Student: The target is a TIGR03943 family putative permease subunit from Bacillaceae, possibly just one domain: KGKKEFVTKENINLKDDDVLKGMEKIDNYPGEFTGKKLSFKGFVFRDDSSKKEQYFLFRFGIIHCVADSGVYGMLVKKPEGVEWKNDDWIQIEGEISTEFYQPFHANIPVLEVTKWNKVEQPKEQYVFRGAD

The starting antibody Fv, numbered sequentially along each chain, is: VH: DVQLQESGPSLVKPSQTLSLTCSVTGDSIRSEPWSWIRKFPGNRLEYMGYVYYFGYKYYNPSLKSRISITRDTSKNQYYLDLNSVTTEDTATYYCANNGLAYWGQGTLVTVSA VL: DIVLTQSPATLSVTPGNSVSLSCRASQSISSHLHWYQQKSHESPRLLIKAASTRLSGIPSRFSGSGSGTDFTLSINSVETEDFGMYFCQQVNQRPLTFGGGTKLEIK

Structure prediction before any mutation:
Amino acid sequence: KGKKEFVTKENINLKDDDVLKGMEKIDNYPGEFTGKKLSFKGFVFRDDSSKKEQYFLFRFGIIHCVADSGVYGMLVKKPEGVEWKNDDWIQIEGEISTEFYQPFHANIPVLEVTKWNKVEQPKEQYVFRGAD
Amino acid sequence: DVQLQESGPSLVKPSQTLSLTCSVTGDSIRSEPWSWIRKFPGNRLEYMGYVYYFGYKYYNPSLKSRISITRDTSKNQYYLDLNSVTTEDTATYYCANNGLAYWGQGTLVTVSA
Amino acid sequence: DIVLTQSPATLSVTPGNSVSLSCRASQSISSHLHWYQQKSHESPRLLIKAASTRLSGIPSRFSGSGSGTDFTLSINSVETEDFGMYFCQQVNQRPLTFGGGTKLEIK
């Protein structure tokens, strides 16, 4: 049940204690998650390195130790007419899909946003993966 | 011309951490994700993972409890740490860009008592 | 994980003849497949990306075709410099995986 909880759900709501684990599962097995609804919060990062502006929603995360810290999250298709700035904190909901993302030379999971709102930055910005 | 060069020890004892450095010249490691791949005896290739300059990472799930890929954009280098190695980690290790168009020359790492 | 099955494992050919190398995916990967050559004591070299797009500097005798699950690398009029290992790789989904390779050797 715990191991398969994300895969068997139609609606996945990731909280601080499972967001890294959830993102890993989605990233590793995107076909299993395509079409499911996903909700999580993170900060906006705008990647200008591609031909068009791309948005990610990330959490700061730690897997092994502080030296292996990084950002974890997903590419997000920003709704039209919406202005998101870097470091805005957003609670987001959408449908998971995949697309070929040229800067990574691979298919990656993408969130097709259906609902969002700005939230305050959490007191605890870093999340830990925790044990399986 | 983009060039990649692996460096690090060629021999590691079981249970220790394998640590490698990739030095990149001719392009910035900010331009795309940068990868580690290894080739086992018997010609089997395994994609290990990548790191992007702002900290976005991917690790092959077969390695996720043991692997760490980090970077230092000021040195234009990125790094592989593989913890708790066994003889089954003996392989030639390559660094490469994420599109795998540019590869280092590879470094053989042997895990042996 | 997507499994890529390359066949044959070894292909012996006389220089001047043409060959085809097969790569079959365990599920559809669209055209998100790359082909690599690796000669003895060298790093892999990307030949074909996205099933059919030859990289700059790769001789025109190399071509790729296929989509979905069945892919082919063709080498027209094999030259002595072409002998070595050939690998396919899928980039459709993670983990990115490679085929087991086809060894192209002199007959």

How does it sit?

Tutor: Heavy-chain CDR-H2 lays F54 and Y56 against a hydrophobic patch around target F58 and V71, while heavy-chain P33 and Y52 meet target F104. Light-chain H32, N92 and R94 reach target F100, N107 and D27, respectively. All structures and outcomes here come from prediction, not measurement.

Student: What happens with heavy-chain Y50F and G55T?

Tutor: The modelled interface deteriorates, and the start remains the template, our best design so far. Y50 only grazed target F104, while G55 made a backbone hydrogen bond with target V71. Branched threonine may fit poorly there, but the variant has no reliable pose to inspect.

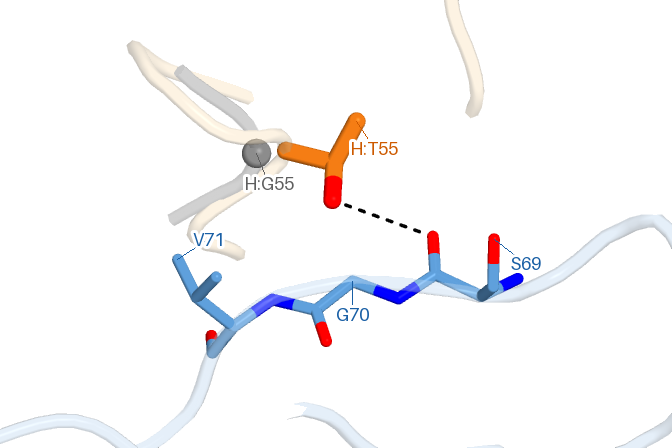
Heavy-chain G55T near target S69, G70 and V71, with the old side chain gray, the new one orange and target residues blue. Throughout, dashed lines are the polar contacts of just the one model drawn; the text goes by what most predictions agree on, which may be fewer bonds.

Student: And heavy-chain E32G with light-chain H32A?

Tutor: Predicted binding is reduced, so neither stays. E32 hydrogen-bonded to target H105, and H32 rested on target F100. Both replacements remove the groups involved, a plausible cost, though the new placement is uncertain.

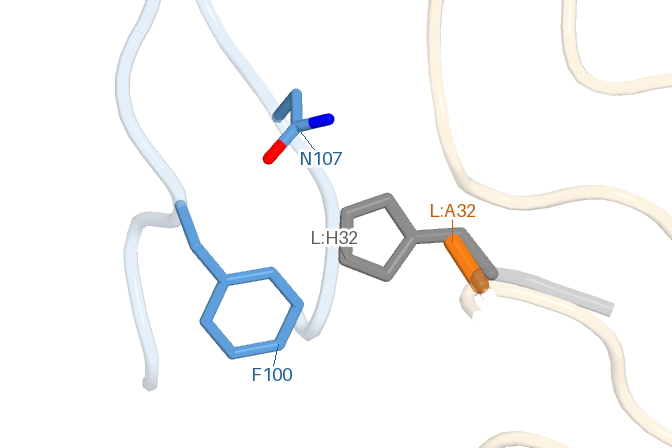
Light-chain H32A near target F100 and N107.

Student: What about heavy-chain Y50E and G55A?

Tutor: The modelled interface improves, making this the template. A55 keeps the backbone bond to target V71, while E50 has no stable contact. Heavy-chain Y58 gains contacts with target D27 and N28, and light-chain R94 stops packing against D27. Those shifts may matter, but neither replacement clearly explains the gain.

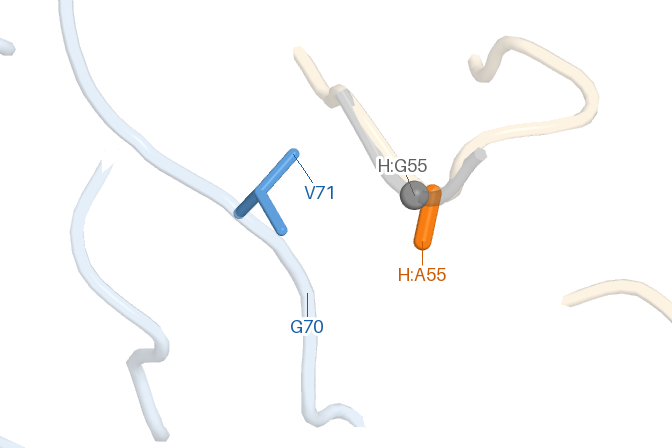
Heavy-chain G55A beside target G70 and V71.

Student: How do light-chain H32F and L96F fare?

Tutor: They are predicted to strengthen binding, and both carry forward. F32 keeps target F100 and adds N107; F96 packs against target A106, which leucine only brushed. Light-chain V91 gains packing on A106 and a backbone bond with N107, although light-chain N92 loses hydrogen bonding there. The hydrophobic rings probably fill this edge better.

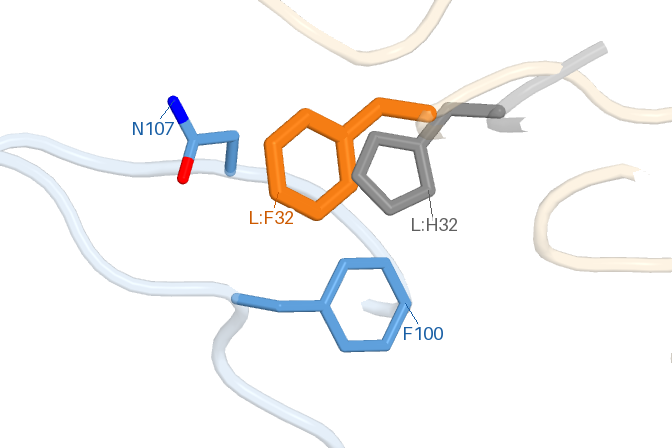
Light-chain H32F with target F100 and N107.

Student: Suppose we make heavy-chain Y53K and Y56E?

Tutor: Predicted binding is sharply reduced, and the template stands. Y53 skimmed target F45, while Y56 lay against target F58, V71 and F104. No dependable pose emerges, but burying charges against this nonpolar surface is likely costly.

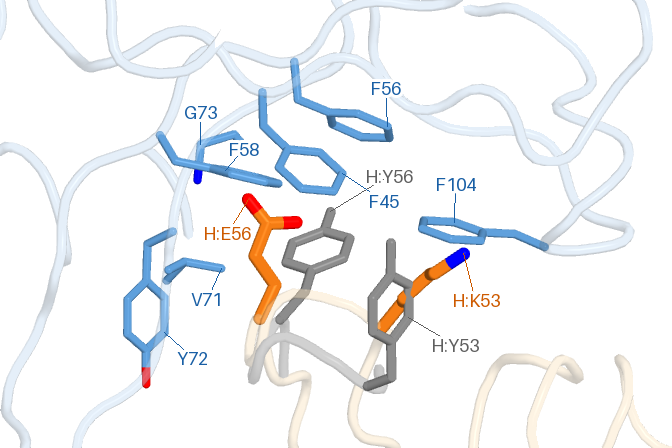
Heavy-chain Y53K and Y56E, laid onto the earlier pose, near target F45, F58, V71 and F104.

Student: What of heavy-chain E50Y and Y56F, plus light-chain N92E?

Tutor: Predicted binding is improved, and all three enter the template. The restored Y50 packs against target F104. Heavy-chain F56 keeps target F58 and V71 and trades F104 for the target's own F56, so this patch seems not to need a hydroxyl. E92, like asparagine, bonds to target N107 through its backbone. Heavy-chain Y52 also gains a hydrogen bond to target Y101. The credit cannot be divided.

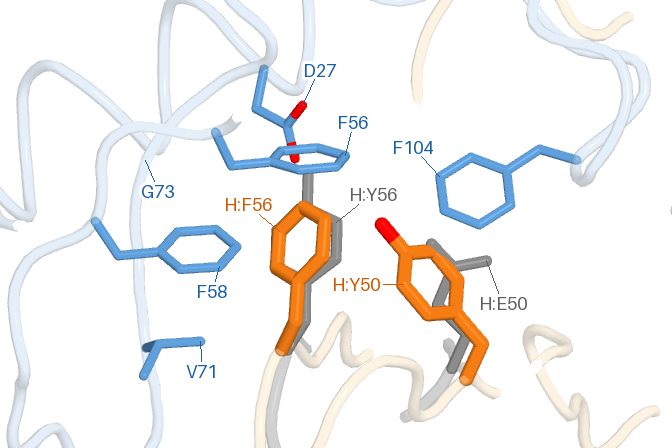
Heavy-chain Y56F and E50Y with target F56, F58, V71 and F104.

Student: Next, heavy-chain F54L and light-chain F96L?

Tutor: The modelled interface deteriorates badly, so both phenylalanines stay. F54 nestled among target F43, F45, F58 and V71, and F96 covered target A106. Leucine is hydrophobic too, but may lack the breadth of a ring; without a trustworthy pose, that remains inference.

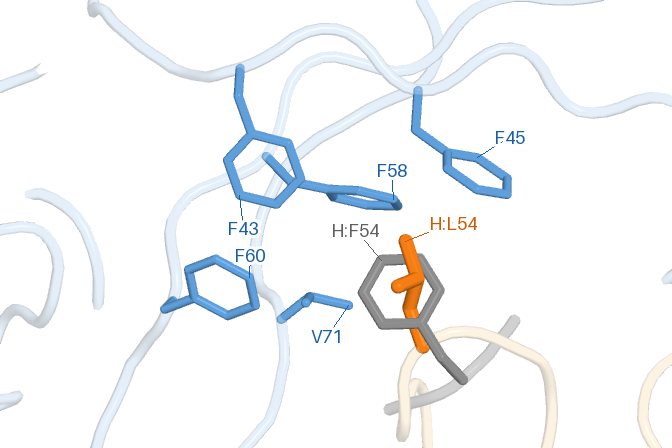
Heavy-chain F54L among target F43, F45, F58 and V71.

Student: And heavy-chain P33N with light-chain F96R?

Tutor: This step is predicted to impair binding greatly and is dropped. N33 keeps target F104 but loses P103, and R96 hardly reaches target A106. CDR-H2 also sheds contacts, including the backbone bond to target V71. Polar side chains seem poor substitutes at these packing sites.

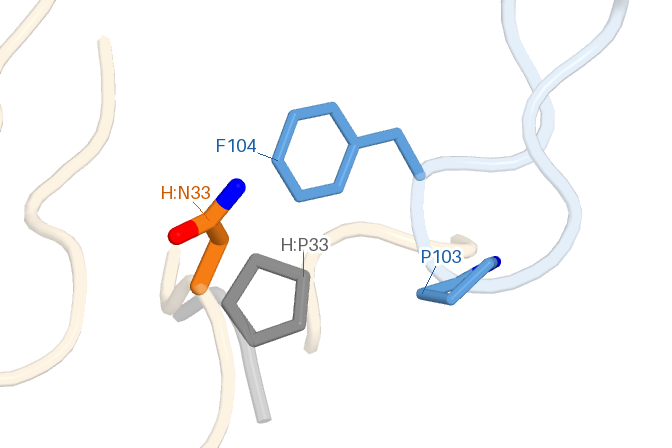
Heavy-chain P33N beside target P103 and F104.

Student: What do heavy-chain N98K and light-chain E92R do?

Tutor: They are predicted to weaken binding severely, leaving the template as it is. N98 lightly touched target Q102, P103 and H105, and E92 used its backbone to reach target N107. Lysine might crowd that stretch, but with no credible pose the cause is unresolved.

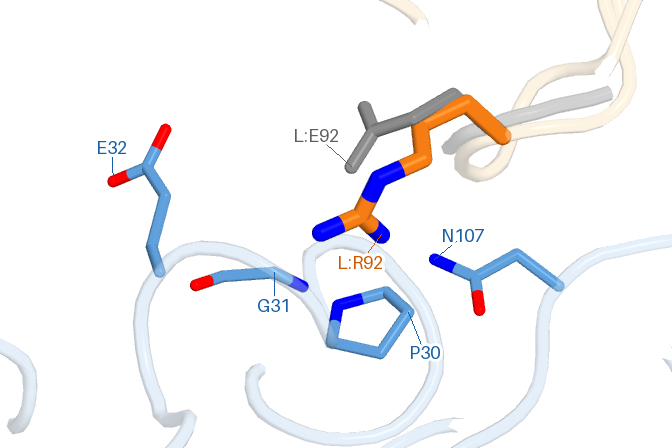
Light-chain E92R, laid onto the earlier pose, near target P30, G31, E32 and N107.

Student: How about heavy-chain A101L and light-chain R94K?

Tutor: The modelled interface improves, and we keep both. Lysine preserves arginine's salt bridge to target D27 and its packing and backbone bond with N28, while giving up other contacts with D27. Neither alanine nor leucine at heavy-chain 101 steadily touches the target, so the contacts leave this gain unexplained.

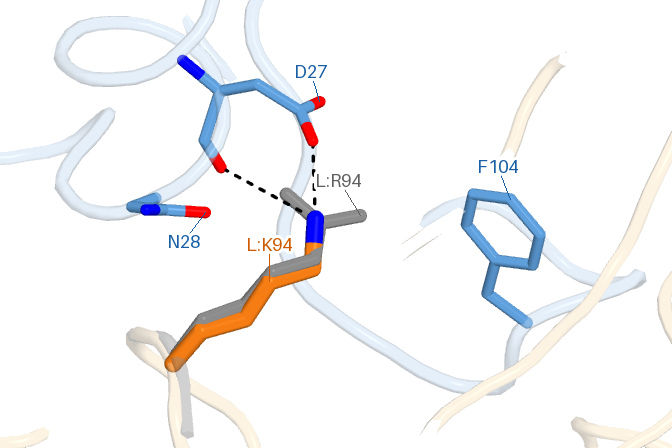
Light-chain R94K with target D27 and N28.

Student: What follows from heavy-chain Y53R and light-chain F32R?

Tutor: Predicted binding is greatly reduced, so both are discarded. In the template, Y53 packs against target F45, D47 and F56 and hydrogen-bonds to D47, while F32 covers target F100 and N107. Arginine could in principle pair with D47, but the variant finds no convincing pose. Losing two rings may cost too much packing.

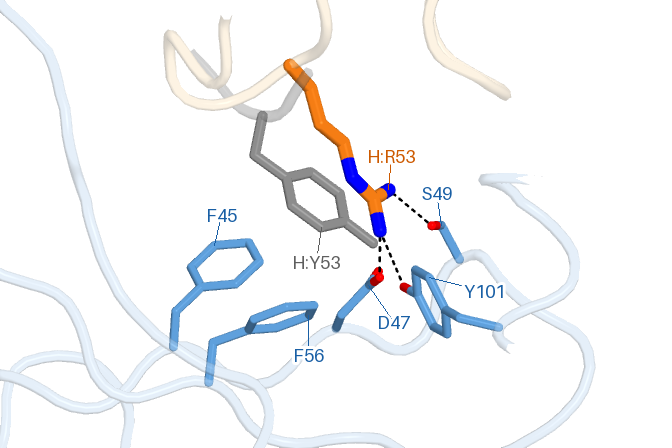
Heavy-chain Y53R near target F45, D47 and F56.

Student: And heavy-chain S31F with light-chain F32I?

Tutor: The modelled interface deteriorates markedly, and the template holds. F31 packs against target S49, which serine only grazed, but I32 retains just target F100, losing N107. Heavy-chain Y52 and Y53 lose their hydrogen bonds to target Y101 and D47. Either added bulk or the missing ring could be responsible.

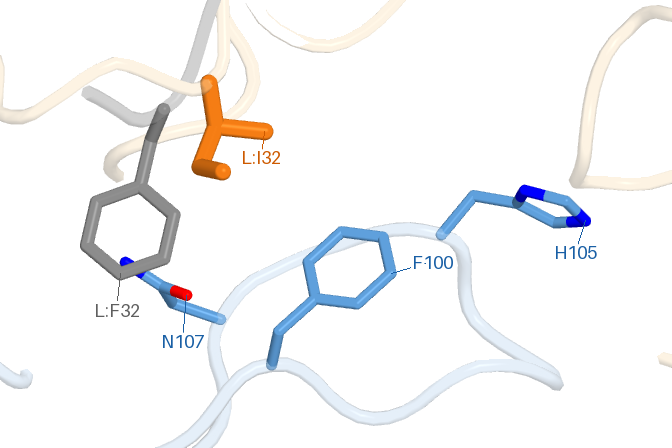
Light-chain F32I near target F100, H105 and N107.

Student: What does heavy-chain N98G do alone?

Tutor: It is predicted to improve binding and joins the template. Asparagine packed against target F104, whereas glycine only brushes P103 and F104. Heavy-chain S31 gains a hydrogen bond to target D47, while heavy-chain A55 loses its bond to V71. Extra room or flexibility may let CDR-H3 settle better.

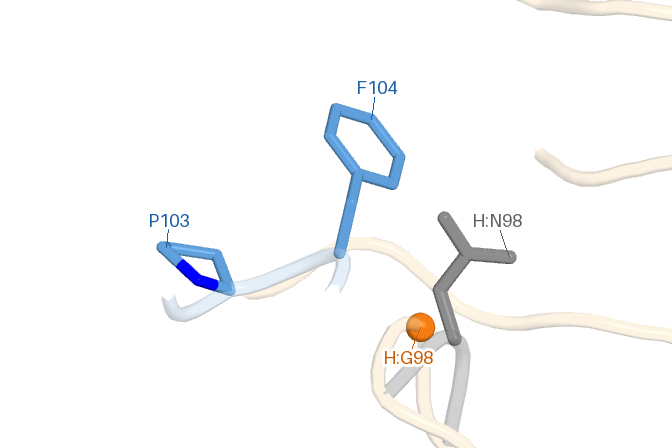
Heavy-chain N98G beside target P103 and F104.

Student: And heavy-chain Y50M with Y52S?

Tutor: Predicted binding is reduced, so the tyrosines remain. Both packed against target F104, and Y52 hydrogen-bonded to target Y101; neither new residue holds a contact. Heavy-chain S31 and Y53 also lose contacts with target D47. Since the earlier step containing Y50E came out ahead, Y52 may be the greater loss.

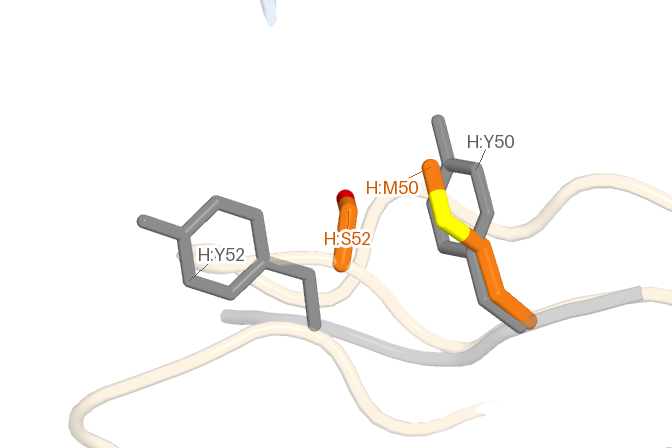
Heavy-chain Y50M and Y52S, with the old binder laid onto the new pose and no target residue close enough to draw.

Student: Which design comes out best overall?

Tutor: The template after heavy-chain N98G, with predicted binding greatly improved over the start: VH: DVQLQESGPSLVKPSQTLSLTCSVTGDSIRSEPWSWIRKFPGNRLEYMGYVYYFAFKYYNPSLKSRISITRDTSKNQYYLDLNSVTTEDTATYYCANGGLLYWGQGTLVTVSA VL: DIVLTQSPATLSVTPGNSVSLSCRASQSISSFLHWYQQKSHESPRLLIKAASTRLSGIPSRFSGSGSGTDFTLSINSVETEDFGMYFCQQVEQKPFTFGGGTKLEIK

It carries heavy-chain G55A, Y56F, N98G and A101L, and light-chain H32F, N92E, R94K and L96F.

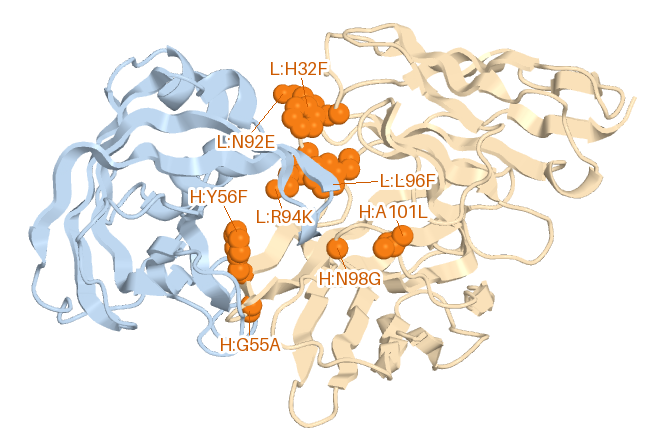
The final complex, target pale blue and binder pale orange, with side chains that differ from the start as orange spheres.

Student: So what does this target want?

Tutor: The predictions favor aromatic rings on its hydrophobic surfaces: heavy-chain Y53, F54 and F56 over the patch around target F45, F58 and V71; heavy-chain Y50 and Y52, alongside P33, at target F104; and light-chain F32 and F96 at target F100 and A106. Around these, they favor small residues at heavy-chain 31, 55 and 98, and positive charges at light-chain 94 and heavy-chain 57, facing target D27 and D68. They disfavor shrinking the rings or putting charges in place of those at heavy-chain 53 and 56 or light-chain 32 and 96. Most replacements came in groups, so individual preferences remain tentative.